The target was a Lentzea protein containing an RNA polymerase sigma factor 70 region 4 type 2 domain, and the sequence used may be only part of it. The binder was a nanobody, numbered sequentially along its chain.

Target sequence: MDDDHGRISTRRIADAFAELLPEHREVIMRAYCGASVTELAGALSVSEDIVKSRLHHGLRPFRSALQKNGVTVP

Starting nanobody: QVQLQESGGGLVQAGGSLRLSCAASGGTVSDYAMGWFRQAPGKEREFVAASRELLGITYYADSVRGRFTISRDNAKNTVYLEMNSLKPEDTAVYYCAALRRGRFSWSDPSSYAFWGQGTQVTVSS

The two are predicted to dock like this:
């Protein structure tokens, strides 16, 4: 299927997740797939503030990993 | 169940601008990755834009990058698609959609659980 009209590569996204530290990977991957901060806090048995902190600290590495794997980020 | 309703479509001259709105009820747009898709007659539904506000990530199809902007107003529970420098090839029915839990292929229509009814955009030359 020759479809390159800005489509997001599933493989490249998965490779970017694999580059993250485990604690960042879990929160970022689940948030990427639609989990809310409240849902993450419940699932991980931590406060929402801890979830937000993990997301905040993981976003820069995640954006870097996306770019490294050929995914355009704003 | 999240219900989505698009509005703001219409007829516009090439080079013109429109802003589409997608009002949500039964759920909160900030809890979802939200996307815009479009479908021209006789063609497959194609990806236009998507965002996940919590992550600060926005994706655009190459054909619209630099011309279209996805945004949202959480107080109004509404997602927008601002369309500038419109071209005849942008003519389509535009749909907004919310991502299914556990999916990360944001450009694939099958990854989306909830869809609006669509709003027609027609760009005349």
């Amino acid at each position: 299927m020759d479809d390159d009209h800005g489509r997001i590569s599933t493989r490249r996204i998965a490779d970017a997740f694999a580059e993250l530290l485990p604690e960042h990977r879990e929160v970022i991957m689940r948030a990427y797939c639609g989990a809310s901060v409240t849902e993450l806090a419940g699932a991980l048995s931590v406060s929402e503030d801890i979830v937000k902190s993990r997301l905040h600290h993981g976003l820069r590495p995640f954006r870097s990993a996306l770019q490294k794997n050929g995914v355009t980020v704003p | 169940q999240v219900q989505l309703q698009e509005s703001g479509g219409g007829l516009v001259q090439a080079g013109g601008s429109l802003r589409l709105s997608c009002a949500a009820s039964g759920g909160t747009v900030s809890d979802y990755a939200m996307g815009w898709f479009r479908q021209a007659p006789g063609k497959e539904r194609e990806f236009v834009a998507a965002s996940r506000e919590l992550l600060g990530i926005t994706y655009y199809a190459d054909s619209v990058r630099g011309r279209f902007t996805i945004s949202r107003d959480n107080a109004k529970n509404t997602v927008y698609l601002e369309m500038n420098s419109l071209k005849p090839e942008d003519t389509a029915v535009y749909y907004c959609a919310a991502l299914r839990r556990g999916r990360f292929s944001w450009s694939d229509p099958s990854s989306y659980a909830f869809w609006g009814q669509g709003t027609q955009v027609t760009v005349s030359s």

The site spanned the target's N-terminal loop around Ile8, a helix end and turn from Ala31 to Ser36, helical residues including Glu39 and Leu59, and the C-terminal tail. All structures and binding outcomes were predictions, with no experimental affinity data behind them. Each mutant carried swaps in the nanobody and was compared with the incumbent, the best design up to that point.

The first mutant combined Arg52 to Asn, Gly56 to Glu and Tyr59 to Trp in CDR2 with Ser107 to Glu in CDR3. Arg52 had hydrogen-bonded to the backbone of target Ala31 and Ala35, Gly56 to target Arg63, Tyr59 to target Tyr32, and Ser107 to target Ile8. With these swaps, predicted binding came out stronger, and the mutant became the incumbent. Asn52 kept the Ala31 bond, Glu56 added contact with target Leu59, and Trp59 lay against target Ile8 and Val71. Glu107 formed a salt bridge with target Arg7, a plausible but unisolated contribution.

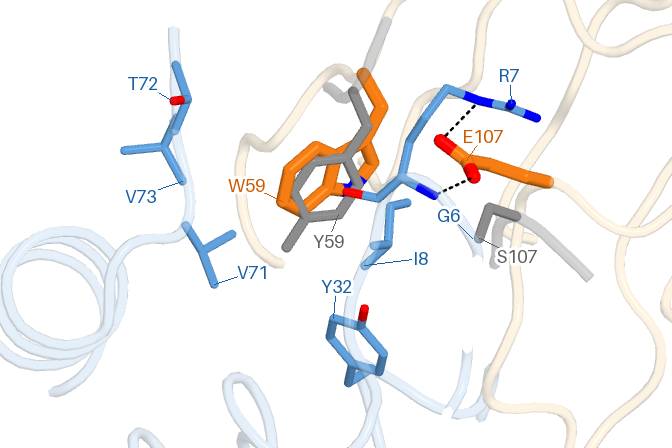
Tyr59 to Trp and Ser107 to Glu near target Arg7, Ile8 and Val71, with old side chains gray, new ones orange and target residues blue. The close-ups each come from a single predicted structure, whose polar contacts are dashed; the discussion ignores those that don't recur across predictions.

Thr58 to Ile, Trp59 to Tyr and Trp106 to Leu were tested together. Thr58 had grazed target Pro74, Trp59 had covered target Ile8 and Val71, and Trp106 had rested on target Tyr32 and hydrogen-bonded to its backbone. Under these swaps, predicted binding was far worse, with no reliable placement on the target. Leucine cannot donate tryptophan's side-chain hydrogen bond, one possible cause.

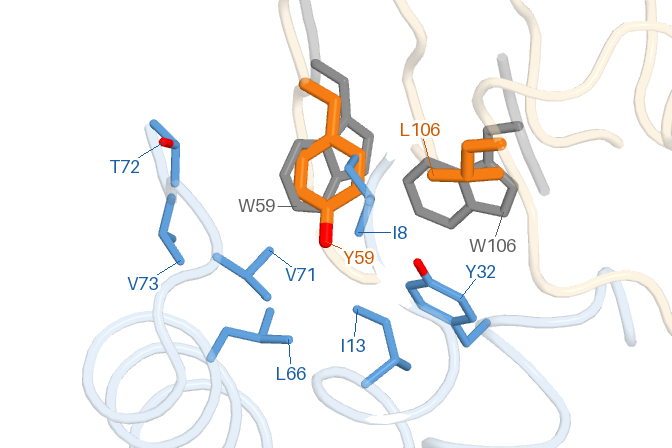
Trp59 to Tyr and Trp106 to Leu near target Ile8, Tyr32 and Val71.

The next mutant carried Asp31 to Gly in CDR1, Leu55 to Tyr, Arg101 to Tyr and Glu107 to Asp. Asp31 had touched target Ser36, Leu55 had nestled among target Ile28, Ala31, Tyr32 and Leu59, and Arg101 and Glu107 had paired with target Glu39 and Arg7, respectively. Once these swaps were introduced, the modelled interaction weakened sharply and its geometry became uncertain. Tyrosine may have crowded the hydrophobic pocket around position 55.

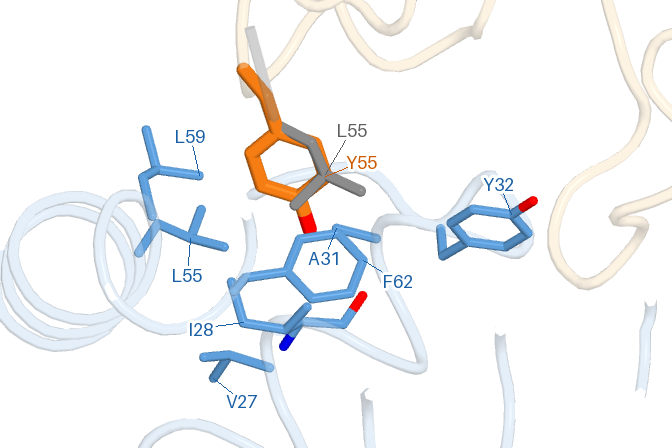
Leu55 to Tyr, superimposed on the incumbent's pose, among target Ile28, Ala31, Tyr32 and Leu59.

Another mutant combined Asp31 to Asn, Gly102 to Ile, Arg103 to Tyr and Phe104 to Ser. Asp31 had met target Ser36, Gly102 had shared a backbone hydrogen bond with target Cys33, and Arg103 had made only glancing contact. Phe104 had lain against target Thr10, Ile13, Phe17 and Tyr32. This variant was predicted to be a far weaker binder than the incumbent and could not be placed reliably. Serine would leave that largely hydrophobic patch uncovered, which may have contributed.

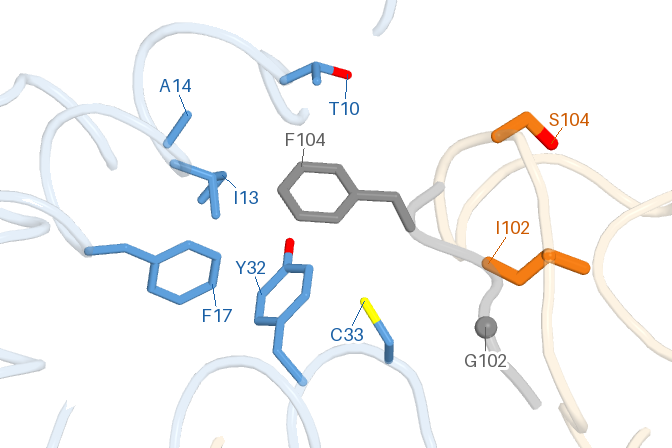
Phe104 to Ser and Gly102 to Ile, superimposed on the incumbent's pose, near target Thr10, Phe17 and Cys33.

Asn52 to Ala, Trp106 to Phe and Glu107 to Ser altered side chains that had bonded to target Ala31, Tyr32 and Arg7, respectively. With these swaps, computed binding came out much weaker, and no dependable complex emerged. Each removed a hydrogen-bonding group or a charge, so the loss could not be assigned to any one.

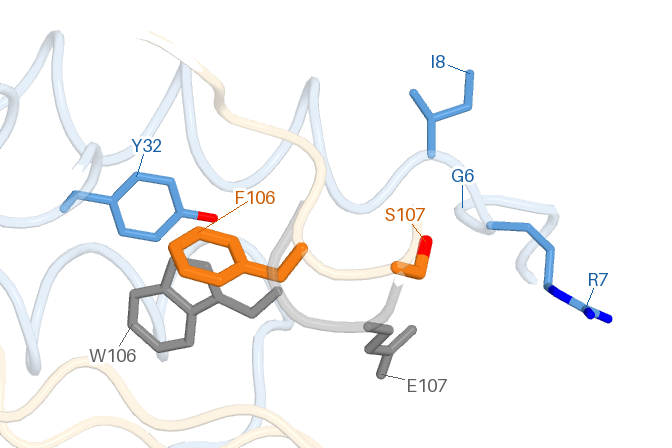
Glu107 to Ser and Trp106 to Phe near target Arg7, Ile8 and Tyr32.

Arg100 to Gly changed a CDR3 residue that had only brushed target Cys33. Under this swap, predicted binding was better, and the mutant became the incumbent. Gly100 remained equally peripheral and Glu107 lost its packing against target Arg7, so the contacts did not explain the gain. Glycine may have let the loop settle more easily.

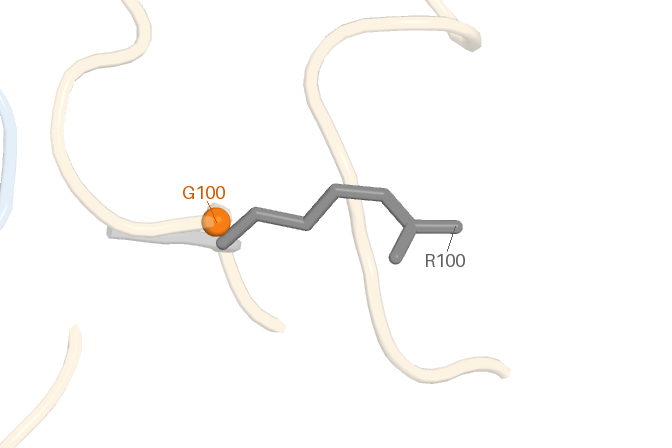
Arg100 to Gly, with no target residue close enough to be drawn.

Trp59 to Phe, Gly100 to Gln and Gly102 to Asp followed. Trp59 had spanned target Gly6, Arg7, Ile8 and Val71, Gly100 had skimmed target Cys33, and Gly102 had bonded to its backbone. Once these swaps were made, the predicted interaction weakened. Asp102 kept the backbone bond and Gln100 stayed marginal, while Phe59 gained target Tyr32 but lost Gly6 and Arg7. Reduced coverage of that loop or a stiffer CDR3 could have been responsible.

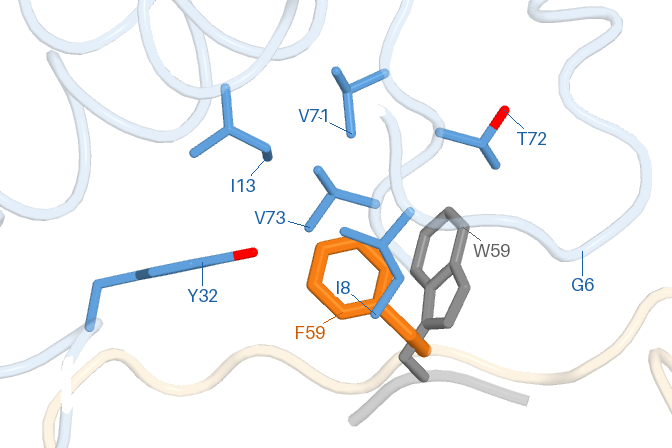
Trp59 to Phe near target Gly6, Ile8, Tyr32 and Val71.

Glu56 to Arg and Trp59 to Tyr were combined with Arg101 to Lys and Arg103 to Lys. Glu56 had touched target Leu59, Trp59 the target's N-terminal loop and Val71, and Arg101 target Gly34 and Glu39, while Arg103 had been peripheral. This variant was predicted to bind about as well as the incumbent, which was retained. Lys101 preserved the salt bridge, Arg56 still met target Leu59, and Tyr59 hydrogen-bonded to the backbone of target Ile8. The charge reversal at position 56 was apparently tolerable, although opposing effects might have cancelled.

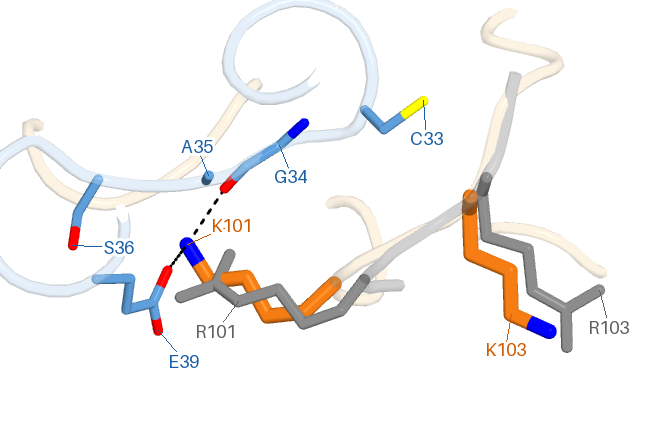
Arg101 to Lys and Arg103 to Lys near target Cys33, Gly34 and Glu39.

The following mutant carried Asp31 to Phe, Arg101 to Tyr and Phe104 to Tyr. The old residues had contacted target Ser36, Gly34 with Glu39, and the patch around Phe17, respectively. With these swaps, predicted binding came out far weaker. Phe31 found no stable partner, Tyr101 lost the salt bridge, and Tyr104 retained only target Tyr32 and Cys33. Its added hydroxyl may have suited the hydrophobic patch poorly.

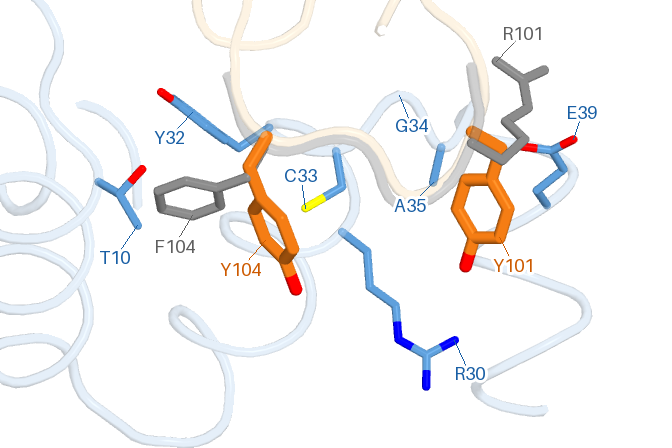
Arg101 to Tyr and Phe104 to Tyr near target Thr10, Tyr32, Gly34 and Glu39.

Trp106 to Phe was then tested alone. Trp106 had packed against target Ile8 and Tyr32 and hydrogen-bonded to the Tyr32 backbone. Under this swap, predicted binding was far worse, and the binder had no well-defined position. Phenylalanine is aromatic but smaller and lacks the indole NH, suggesting that this site needed tryptophan's bulk, its hydrogen bond, or both.

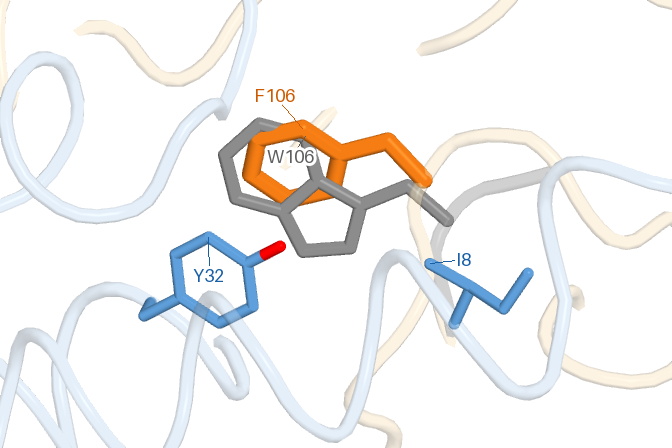
Trp106 to Phe beside target Ile8 and Tyr32.

Glu56 to Ile, Arg101 to Lys, Phe104 to Tyr and Trp106 to Thr came next. Glu56 had touched target Leu59, Arg101 had paired with target Glu39, and the aromatic residues had both contacted target Tyr32. Once these swaps were introduced, the computed interaction weakened greatly and yielded no trustworthy arrangement. Given the preceding result, losing Trp106 was probably sufficient.

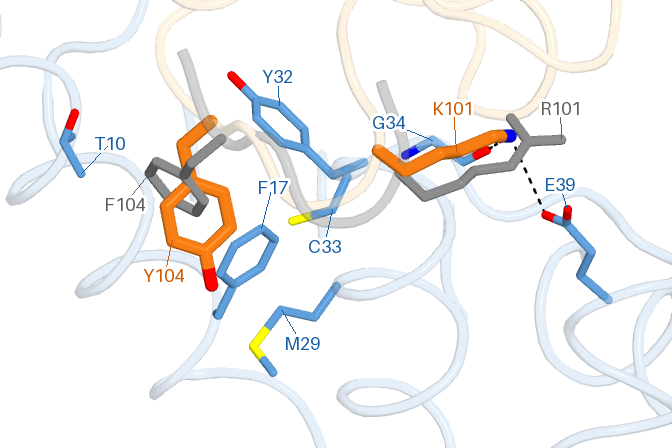
Phe104 to Tyr and Arg101 to Lys near target Phe17, Tyr32 and Glu39.

Ala33 to Val in CDR1 was combined with Leu99 to Phe and Arg101 to Ile. Ala33 had made no lasting contact, Leu99 had grazed target Tyr32 through Gly34, and Arg101 had bonded to target Gly34 and Glu39. This variant was predicted to be a stronger binder and became the incumbent. Phe99 packed against target Cys33 and Gly34, Val33 lightly touched target Ala31 and Gly34, and Ile101 lay against target Glu39. Closer packing around the turn may have outweighed the lost salt bridge and Phe104's lost contact with target Phe17.

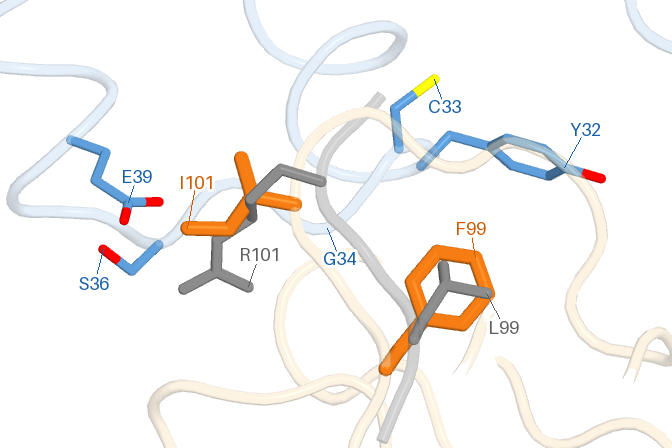
Arg101 to Ile and Leu99 to Phe near target Cys33, Gly34 and Glu39.

Another mutant carried Asn52 to Tyr, Glu56 to Arg, Phe99 to Gly and Ile101 to His. These positions had engaged target Ala31, Leu59 with Arg63, Cys33 with Gly34, and Glu39, respectively. With these swaps, predicted binding came out much weaker, without a credible docked structure. Arg56 had been tolerated earlier, so crowding by Tyr52 or loss of the Phe99 ring seemed likelier causes.

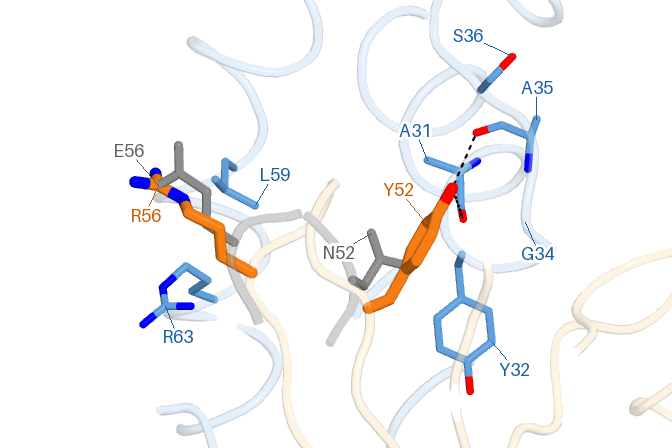
Asn52 to Tyr and Glu56 to Arg near target Ala31, Leu59 and Arg63.

Asp31 to Leu altered only the CDR1 residue resting on target Ser36. Under this swap, predicted binding was far worse. Leu31 still touched Ser36, and a potentially repulsive approach of binder Asp62 to target Asp4 disappeared, so the contacts did not account for the loss. Aspartate may have suited the solvent exposure or shape of CDR1.

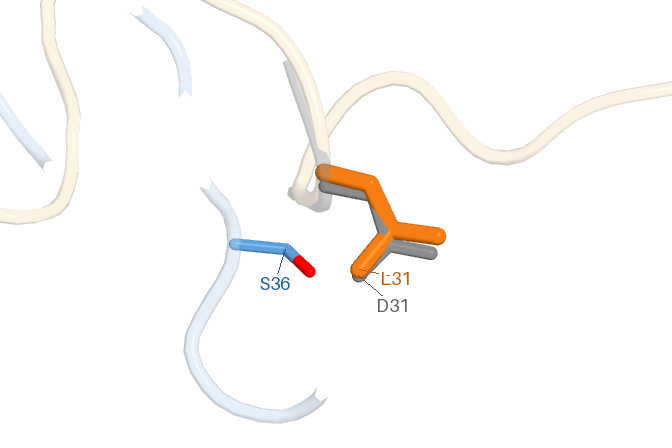
Asp31 to Leu beside target Ser36.

Ile57 to Leu, Ile101 to Pro and Gly102 to Tyr changed residues that had contacted target Phe62, Glu39 and Cys33, respectively. Once these swaps were made, the modelled interaction weakened. Leu57 shifted to target Val73, Pro101 left target Glu39, and Tyr102 kept the backbone bond. Lost packing or a more constrained CDR3 may have outweighed a new contact between binder Asp62 and target His5.

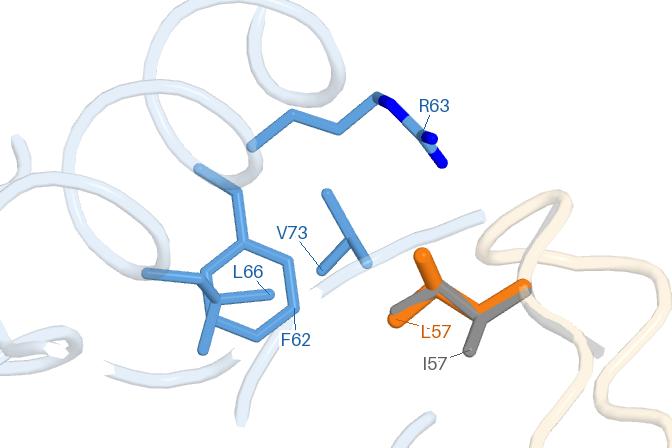
Ile57 to Leu near target Phe62, Leu66 and Val73.

Val33 to Phe, Leu54 to Asp, Gly100 to Arg and Arg103 to Tyr were introduced together. Val33 and Gly100 had skimmed the target's turn, Leu54 had packed against target Ala31, Ser36, Val37 and Leu55, and Arg103 had shared a backbone bond with target Cys33. This variant was predicted to be a far weaker binder, with its placement unresolved. Asp54 would put a charge on a mostly hydrophobic surface, and Arg100 reversed an earlier gain.

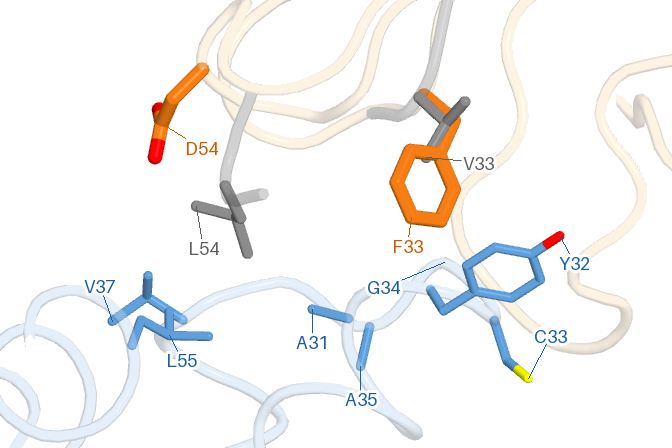
Leu54 to Asp and Val33 to Phe, superimposed on the incumbent's pose, near target Ala31, Val37 and Leu55.

The next mutant combined Glu56 to Gly, Trp59 to Tyr and Trp106 to Phe. Glu56 had contacted target Leu59 and Arg63, Trp59 had bridged the target's terminal segments, and Trp106 had engaged target Ile8 and Tyr32. With these swaps, computed binding came out far weaker, and no convincing complex formed. The result matched that of Phe106 alone.

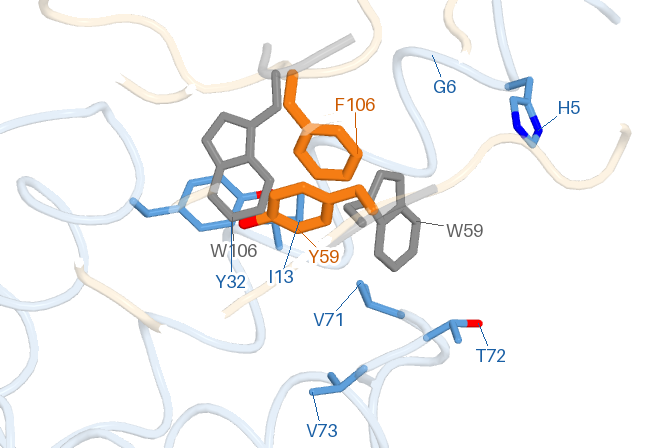
Trp59 to Tyr and Trp106 to Phe near target Gly6, Tyr32 and Val71.

Glu56 to Phe, Ile57 to Val and Thr58 to Phe were combined with Trp106 to Met. The CDR2 residues had touched target Leu59, Phe62, Arg63 and, faintly, Pro74, while Trp106 had bonded to target Tyr32. Under these swaps, predicted binding was far worse, and the orientation was undetermined. Methionine supplies neither the ring nor the hydrogen-bond donor, which probably masked any CDR2 effects.

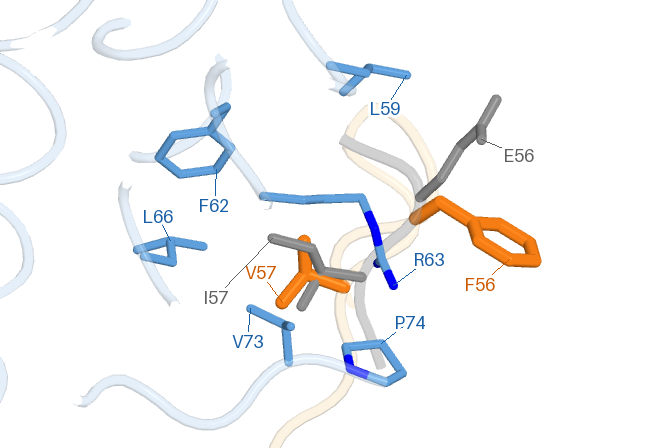
Ile57 to Val and Glu56 to Phe near target Leu59, Phe62 and Arg63.

The best design carried Val33, Asn52, Glu56, Trp59, Phe99, Gly100, Ile101 and Glu107. It was predicted to bind far better than the starting nanobody, with a confidently modelled interface.

Final nanobody: QVQLQESGGGLVQAGGSLRLSCAASGGTVSDYVMGWFRQAPGKEREFVAASNELLEITWYADSVRGRFTISRDNAKNTVYLEMNSLKPEDTAVYYCAAFGIGRFSWEDPSSYAFWGQGTQVTVSS

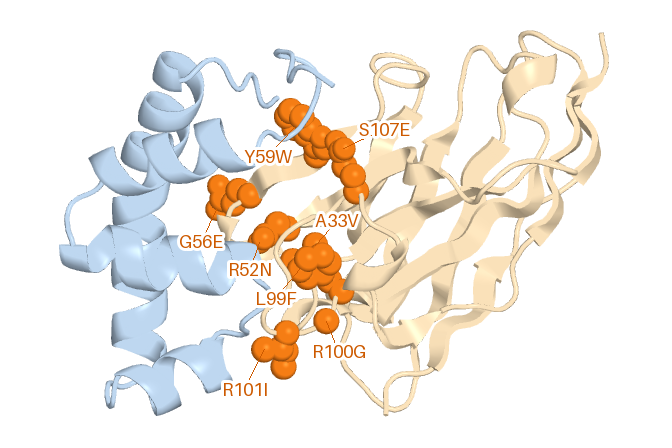
The final complex, with the target pale blue, the binder pale orange and side chains differing from the start as orange spheres.

Overall, the predictions favored hydrophobic packing around the target's Ala31 to Gly34 segment, together with hydrogen bonds to its backbone. Single swaps supported tryptophan at binder position 106, aspartate at 31 and glycine at 100. Combined swaps and contacts suggested leucines at 54 and 55 against the target's helices, isoleucine at 57, phenylalanines at 99 and 104, a compact hydrogen-bond donor at 52, and glycine at 102. Position 59 accommodated tryptophan or tyrosine against target Ile8. Charge pairing appeared less important, since the salt bridge to target Glu39 was dispensable and Glu107 was no longer among the final contacts. The predictions argued most clearly against replacing Trp106 or Asp31, and more tentatively against polar groups at 54, 55 or 104 and larger side chains at 100 or 102.